The target was bacterial NADH-quinone oxidoreductase subunit E, with the sequence: MAEVAFNDKARKEAEALFARYPRKVNALLPVLHLAQRENGGWLPPGWDAYVAELCETTLNHVRGVITFYNMYRDTAPGKHHIMVCTCLPCGLCGGAEVLEHLEHRLGIHPGNTTPDGLFSLEEVQCLAACDKAPLMVVNDGVPEQVTLDQIDTWIDQTRAKGA

The starting design was a 75-residue minibinder: GKRRRIIRFLREEGFSYEEIDDIIFFVDYLVEEEGELTEESLKIIKLWLEDLMKDFPHGKERNKEIADEIIKILQ

Predicted complex (target, then binder):
Amino acid sequence: MAEVAFNDKARKEAEALFARYPRKVNALLPVLHLAQRENGGWLPPGWDAYVAELCETTLNHVRGVITFYNMYRDTAPGKHHIMVCTCLPCGLCGGAEVLEHLEHRLGIHPGNTTPDGLFSLEEVQCLAACDKAPLMVVNDGVPEQVTLDQIDTWIDQTRAKGA
Amino acid sequence: GKRRRIIRFLREEGFSYEEIDDIIFFVDYLVEEEGELTEESLKIIKLWLEDLMKDFPHGKERNKEIADEIIKILQ
Repeated sequence: MAEVAFNDKARKEAEALFARYPRKVNALLPVLHLAQRENGGWLPPGWDAYVAELCETTLNHVRGVITFYNMYRDTAPGKHHIMVCTCLPCGLCGGAEVLEHLEHRLGIHPGNTTPDGLFSLEEVQCLAACDKAPLMVVNDGVPEQVTLDQIDTWIDQTRAKGA
Repeated sequence: GKRRRIIRFLREEGFSYEEIDDIIFFVDYLVEEEGELTEESLKIIKLWLEDLMKDFPHGKERNKEIADEIIKILQ
């Protein structure tokens, strides 16, 4: 069972964050980001309670933040985290079709990771490039207009390398 | 609206989607928590933005300028 606690380096970073704010709860968001970074891009079981204790707030408050906002992940992301914009303008311009295609090709719904851990899929809000829809982003890349053929090619190449 | 203006600004500055989503989440959270954007709450919002962006690819001085522009849009 992995320990639910910051290591020494991350603990010092958290203390520096707390020192910048009038109240520890004011640092909730920066501390959650630190926790997610330190855990490989997600918040494993028990980290909601740990962060609540550090920030001197309630477990329900922290859970509300984690579940309400997509930026916090309570499942481990895949090696290649795929984000597709389906905001109203993007959805009308092919974003929904791209998302459906990815669901079919990967065999997963948004919010999930393929069983081999290679891909994860997420539906996201506006990327401010709606004139170039349909848009896809992988990991920390930039939004790119994509075709279904480009998606298929990329998936096949990525599986060949990562399989 | 103000959210879309912030997103467009950040896209033009070269931020990744993940970075933009994090920033917009902070702005949405802070606006809801503070309710009314006073000079004091805006100072706290700026601190949050700077702390979030410190590991982003831009330099520290540029991050302060970016945070200032976001605060300007919120006002």

The site combined a helical region of the target (Leu17, Arg20, Leu29, His33, Val65, Phe68), loops bearing Tyr21, Tyr69, Met71 and Leu127, and strands bearing Glu122, Val124 and Val137. The binder lay against it mainly through its second and third helices. All structures and changes in binding described here were computed, not measured. Each round mutated the parent, meaning the best design up to that point.

The first round changed the binder's Asp51→Gln and Asp55→Tyr. Asp51 had rested against the target's Leu17 and Arg20, forming a salt bridge to Arg20 and a hydrogen bond to Tyr21, while Asp55 had paired with target Arg37. The predicted effect was a looser hold, and the starting design remained the parent. No reliable pose emerged, but removing acids that faced arginines was a plausible cause.

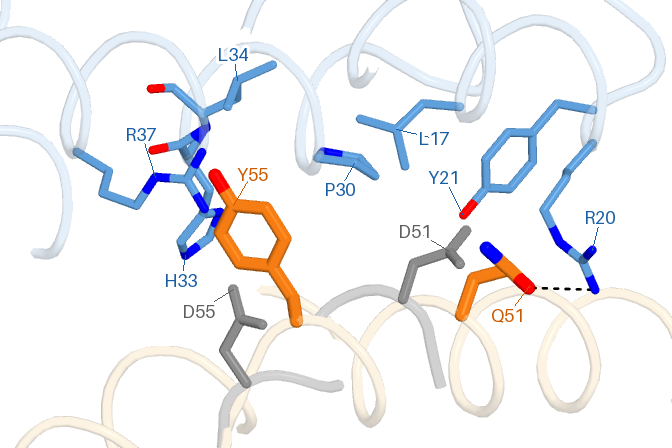
Asp51→Gln and Asp55→Tyr near target Arg20, Tyr21 and Arg37, with old side chains gray, new ones orange and target residues blue. Only one of the repeated predictions is pictured each time, with dashes for its possible hydrogen bonds; the text counts only contacts that most of the models share.

Round two introduced Glu18→Lys and Asp21→Arg. Glu18 had formed a salt bridge with target Arg73, and Asp21 had no stable partner. Modelling suggested a more potent binder, which became the parent. Lys18 only grazed target Asp140, but Arg21 formed a salt bridge with target Glu122. Positive charge probably suited this acidic edge of the site, although the two contributions were not separated.

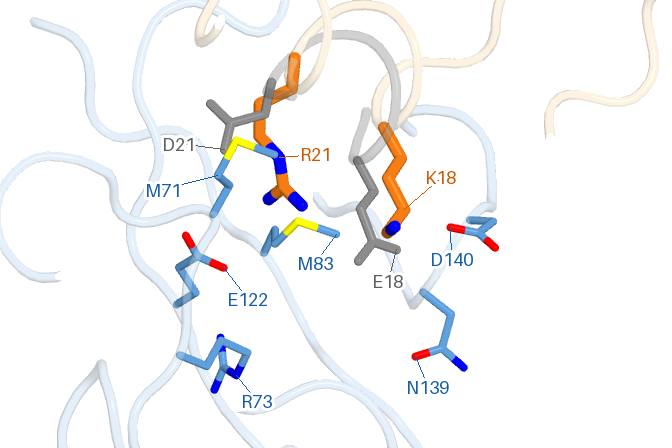
Glu18→Lys and Asp21→Arg near target Arg73, Glu122 and Asp140.

Round three combined Phe25→Ile with Leu47→Met. Phe25 had lain against the target's Tyr69, Asn70 and Met71. Leu47 had packed against target Arg20 and Tyr21, with a backbone hydrogen bond to the latter. Predicted binding worsened, and the pair was dropped. Ile25 no longer reached target Asn70, nor Met47 target Arg20, suggesting that the original shapes covered these surfaces better.

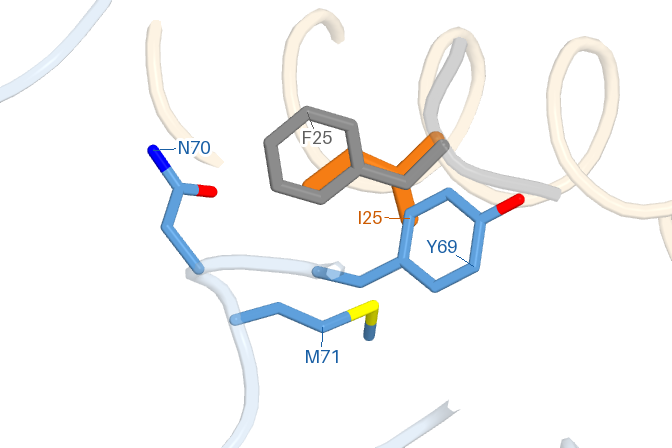
Phe25→Ile beside target Tyr69, Asn70 and Met71.

In round four the changes were Arg21→Asn and Glu50→Val, at residues that had formed salt bridges with target Glu122 and Arg20, respectively. The computed hold was looser, so the parent stood. Asn21 settled against target Val124, while Val50 had no lasting contact. The loss of both charge pairs was the likeliest explanation.

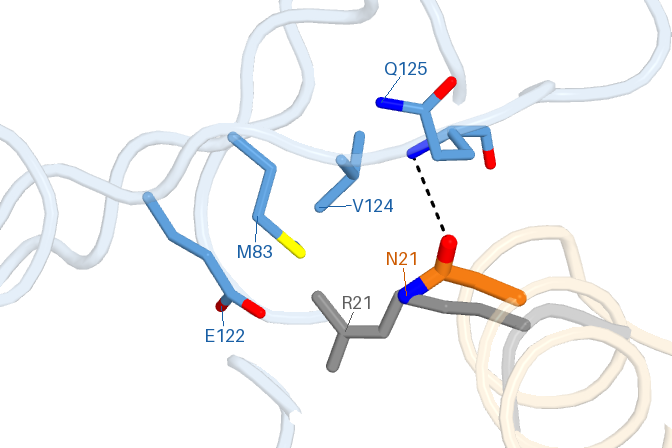
Arg21→Asn near target Glu122 and Val124.

Round five tested Tyr17→Phe and Glu19→Gln. Tyr17 had packed against the target's Leu127, Val137 and Pro143, whereas Glu19 had no regular partner. The variant was predicted to be about as potent as the parent and was not adopted. Phe17 kept those contacts and added target Met83, and Gln19 stayed free, though the binder's Leu52 and Asp55 lost their partners. The hydroxyl seemed dispensable on this nonpolar patch.

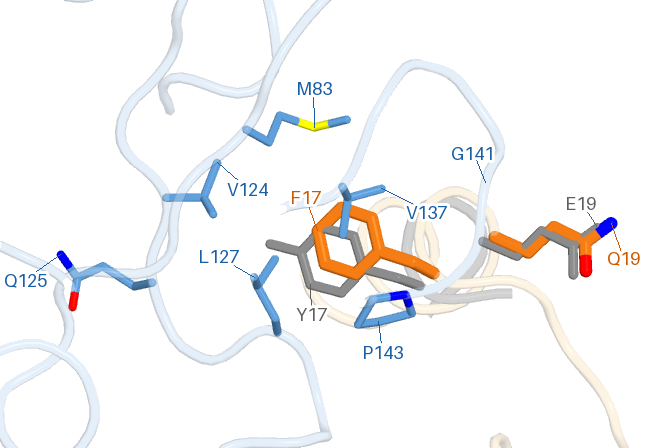
Tyr17→Phe and Glu19→Gln, with target Met83, Leu127, Val137 and Pro143.

Round six brought Asp22→Glu and Ile24→Met. Asp22 had touched target Met71, and Ile24 had made no consistent contact. Predicted binding improved, and both mutations were carried forward. Glu22 reached target His33 as well as Met71, while Met24 remained out of contact. The binder's Tyr29 gave up a hydrogen bond to target His61 but, along with binder Glu32, gained packing against target Phe68. The longer acid and this small rearrangement may both have helped.

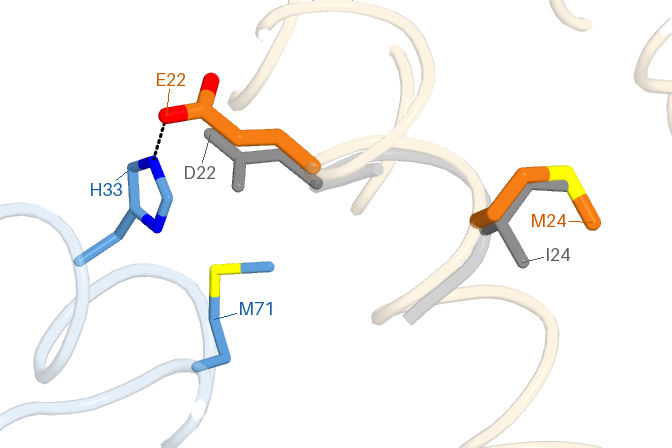
Asp22→Glu and Ile24→Met, with target His33 and Met71.

The changes in round seven were Leu47→Val and Leu52→Lys. Leu47 had sat against target Arg20 and Tyr21, and Leu52 against target His33. The modelled hold was much looser, and the variant was discarded. Val47 kept both neighbours but lost the backbone hydrogen bond to target Tyr21, while Lys52 hydrogen-bonded to target His33. Valine favors helices less than leucine does, and lysine put a charge in place of nonpolar packing, so either could have been costly.

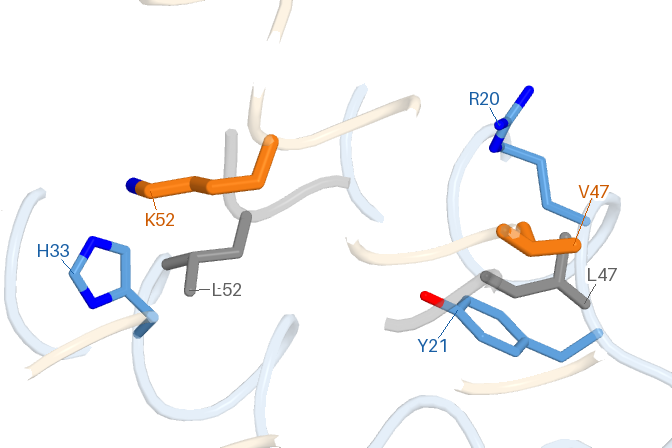
Leu47→Val and Leu52→Lys beside target Arg20, Tyr21 and His33.

Round eight paired Glu22→Lys with Tyr29→His. Glu22 had contacted target His33 and Met71, and Tyr29 the target's Leu29, Val65 and Phe68. The prediction was a far less potent binder, leaving the parent unchanged. Lys22 made no stable contact. His29 retained target Leu29 and both packed against and hydrogen-bonded to target Tyr69, but lost Val65 and Phe68. The smaller, more polar ring probably covered this hydrophobic surface poorly, compounding the loss at position 22.

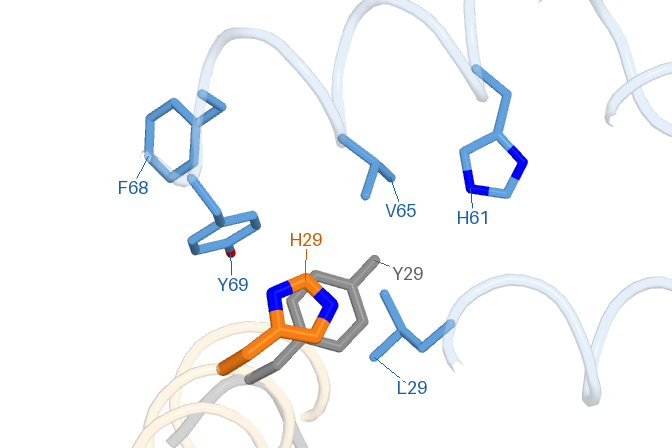
Tyr29→His among target Leu29, Val65, Phe68 and Tyr69.

Round nine made Ile7→Met and Ile44→Ser. Ile7 had touched target Leu127, and Ile44 target Pro22 and Asn26. Predicted binding worsened sharply, and neither mutation was kept. The complex could not be modelled with confidence. Loss of nonpolar bulk at position 44 or altered packing of the first helix might have been responsible.

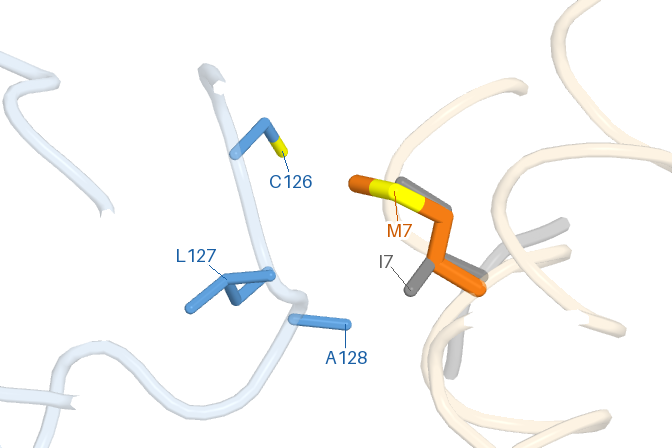
Ile7→Met near target Cys126, Leu127 and Ala128.

In round ten the changes were Ile20→Val and Leu47→Ala, at residues that had packed against target Leu127 and against target Arg20 and Tyr21, respectively. The computed hold was far looser, and the parent was retained. Val20 shifted to target Ala128, and Ala47 kept only target Tyr21. The binder's Ile7 and Tyr17 also came away from target Leu127, suggesting that the shorter side chains unsettled packing on both sides of the site.

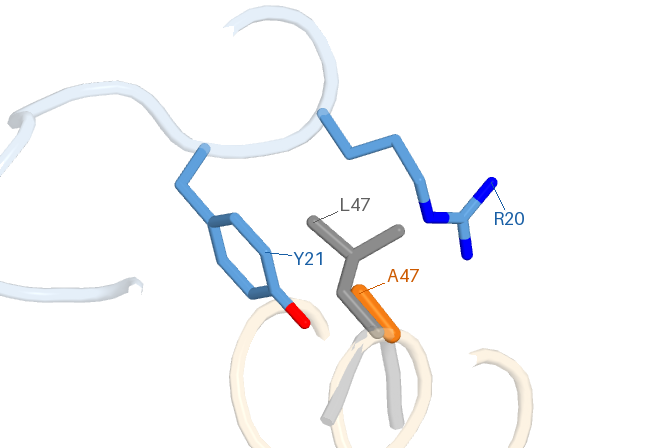
Leu47→Ala beside target Arg20 and Tyr21.

Round eleven combined Tyr17→Trp with Ile20→Val. Both original residues had touched target Leu127, with Tyr17 extending to Val137 and Pro143. The variant was expected to be less potent and was set aside. Trp17 preserved the ring's contacts and added target Met83, but Val20 lost contact with the target. Valine again seemed too short to reach target Leu127, though a cost from the bulkier tryptophan could not be excluded.

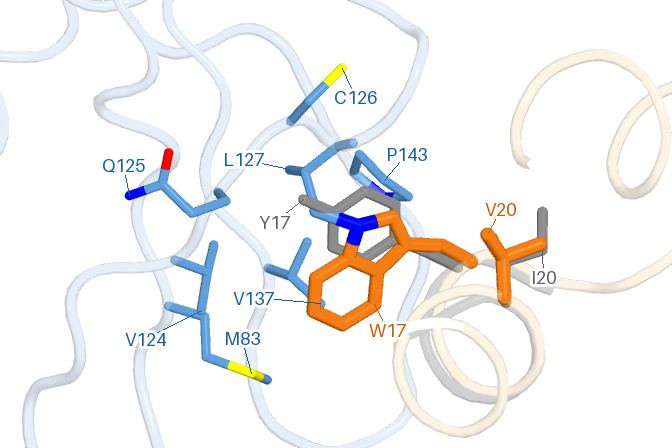
Tyr17→Trp and Ile20→Val near target Met83, Leu127, Val137 and Pro143.

Round twelve introduced Tyr29→Trp and Leu47→Ile. Tyr29 had occupied the patch formed by target Leu29, Val65 and Phe68, and Leu47 had adjoined target Arg20 and Tyr21. Predicted binding worsened greatly, so the pair was rejected. With no dependable pose, the cause remained uncertain. Tryptophan may have been too large, and isoleucine, branched next to the backbone, may have mimicked leucine poorly.

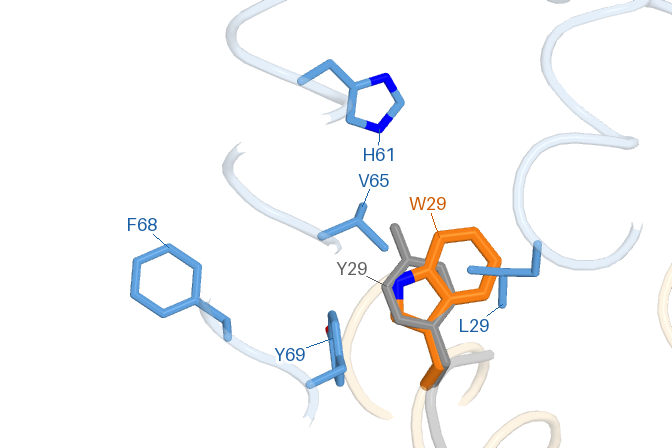
Tyr29→Trp among target Leu29, Val65 and Phe68.

The changes in round thirteen were Glu50→Asp and Asp51→Gln. Both original acids had formed salt bridges with target Arg20, and Asp51 had also hydrogen-bonded to target Tyr21. The predicted hold was much looser, and the parent stayed. As in the first round, a design bearing Gln51 gave no trustworthy pose. This pointed to a need for the charge at position 51, although the shorter Asp50 may have contributed.

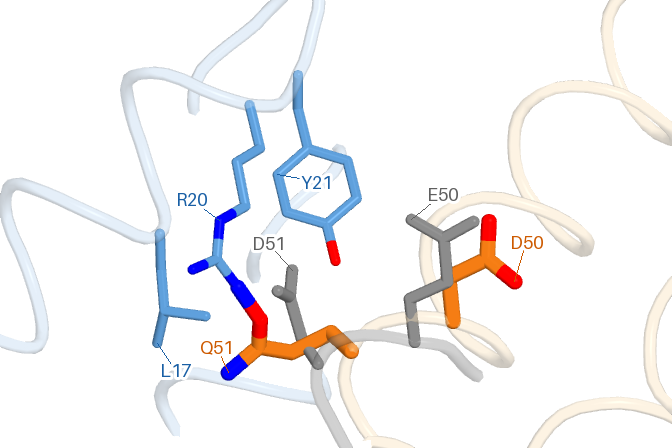
Glu50→Asp and Asp51→Gln near target Leu17, Arg20 and Tyr21.

Round fourteen tested Arg21→Glu and Phe26→Met. Arg21 had paired with target Glu122 and lain against target Met71 and Leu127, while Phe26 had touched target Leu29. Modelling indicated a far less potent binder, which was not retained. Met26 kept its predecessor's contact, but Glu21 merely brushed target Met83 and Val124. Replacing a salt bridge with a like charge near target Glu122 was the more probable cause.

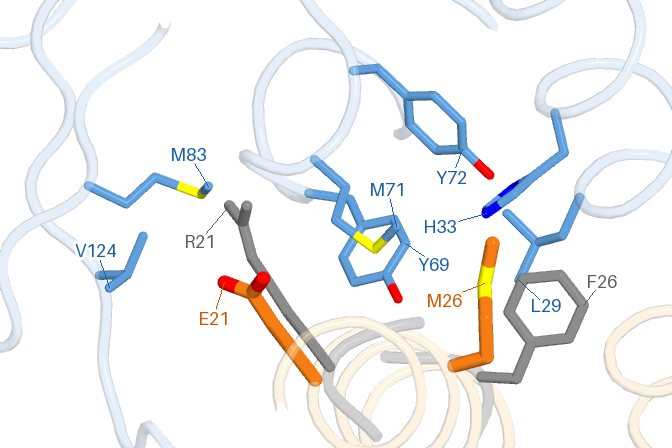
Arg21→Glu and Phe26→Met, with target Leu29, Met71, Met83 and Val124.

Round fifteen combined Glu19→Gln with Phe26→Met. Glu19 had no lasting partner, and Phe26 had rested on target Leu29. Predicted binding improved, and this variant became the parent. Gln19 remained free and Met26 still touched target Leu29, while the binder's Arg11 left target Ala128 and approached the like-charged Lys132. These contacts did not explain the gain, but the result further implicated Glu21 in the preceding loss.

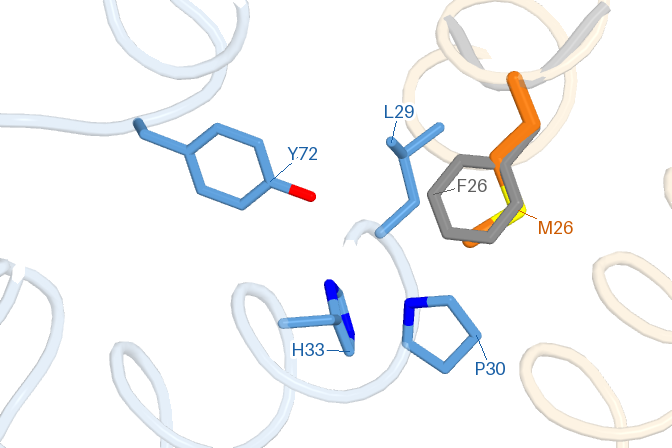
Phe26→Met near target Leu29, Pro30, His33 and Tyr72.

In round sixteen the changes were Glu33→Lys and Glu34→Ile. Glu33 had only skimmed target Phe68, and Glu34 had no stable contact. The computed hold was far looser, and both mutations were dropped. Neither new residue engaged the target, yet binder Ile20 lost target Leu127, and binder Phe25 lost target Leu29 and Phe68. The effect was presumably indirect, perhaps through the placement of the second helix.

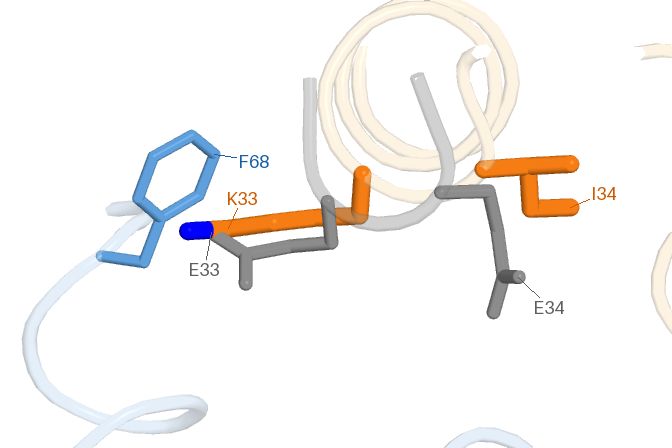
Glu33→Lys and Glu34→Ile, with target Phe68.

Round seventeen paired Tyr17→Phe with Asp28→Glu. In this parent, Tyr17 had packed against target Leu127, Val137 and Pro143 and hydrogen-bonded to the backbone of target Gln125. Asp28 had touched target Phe68 and Tyr69. The variant was predicted to be more potent, and both mutations were kept. Phe17 lost the hydrogen bond but added target Val124, while Glu28 left the interface. Binder Phe25 and Tyr29 moved from target Phe68 to Tyr69, and binder Met26 reached target His33. Because Phe17 had brought no gain in round five's combination, the benefit may have depended on withdrawing an acid from the aromatic surface or on the intervening mutations.

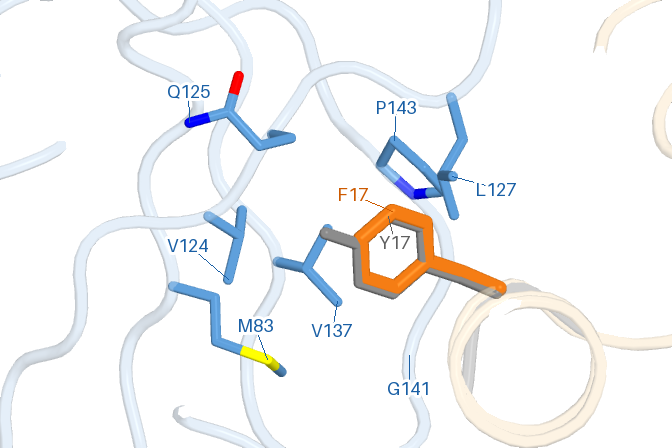
Tyr17→Phe among target Val124, Gln125, Leu127, Val137 and Pro143.

This was the best design overall, with a confidently modelled interface and far better predicted binding than the start. It carried Tyr17→Phe, Glu18→Lys, Glu19→Gln, Asp21→Arg, Asp22→Glu, Ile24→Met, Phe26→Met and Asp28→Glu, giving the sequence: GKRRRIIRFLREEGFSFKQIREIMFMVEYLVEEEGELTEESLKIIKLWLEDLMKDFPHGKERNKEIADEIIKILQ

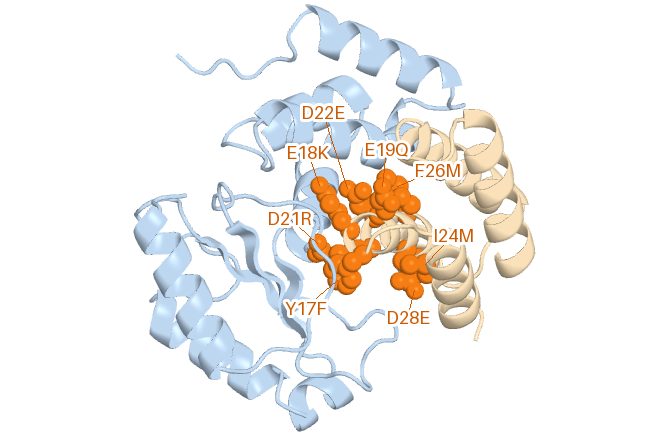
The final complex, with the target pale blue, the binder pale orange and side chains differing from the start as orange spheres.

Taken together, the predictions favored a hydrophobic centre flanked by matched charges. On the binder's second helix, that meant Phe or Tyr at 17 and Ile at 20 around target Leu127, and Phe25, Met26 and Tyr29 over target Leu29 and Tyr69. It also meant Glu22 beside target Met71, Arg21 facing target Glu122, and Lys18, which in the final model paired with target Asp140. On the third helix, the favored designs kept Ile44, Leu47 and the unvaried Trp48 around target Tyr21 and Asn26, with the acids Glu50 and Asp51 facing target Arg20.

Since mutations always came in pairs, the warnings applied most firmly where a pattern recurred. The predictions disfavored replacing the binder's Leu47 or Tyr29, shortening Ile20, neutralizing Asp51, and removing or reversing the charge of Arg21. They also cautioned against treating residues with little target contact, such as binder Glu33 and Glu34, as free to change.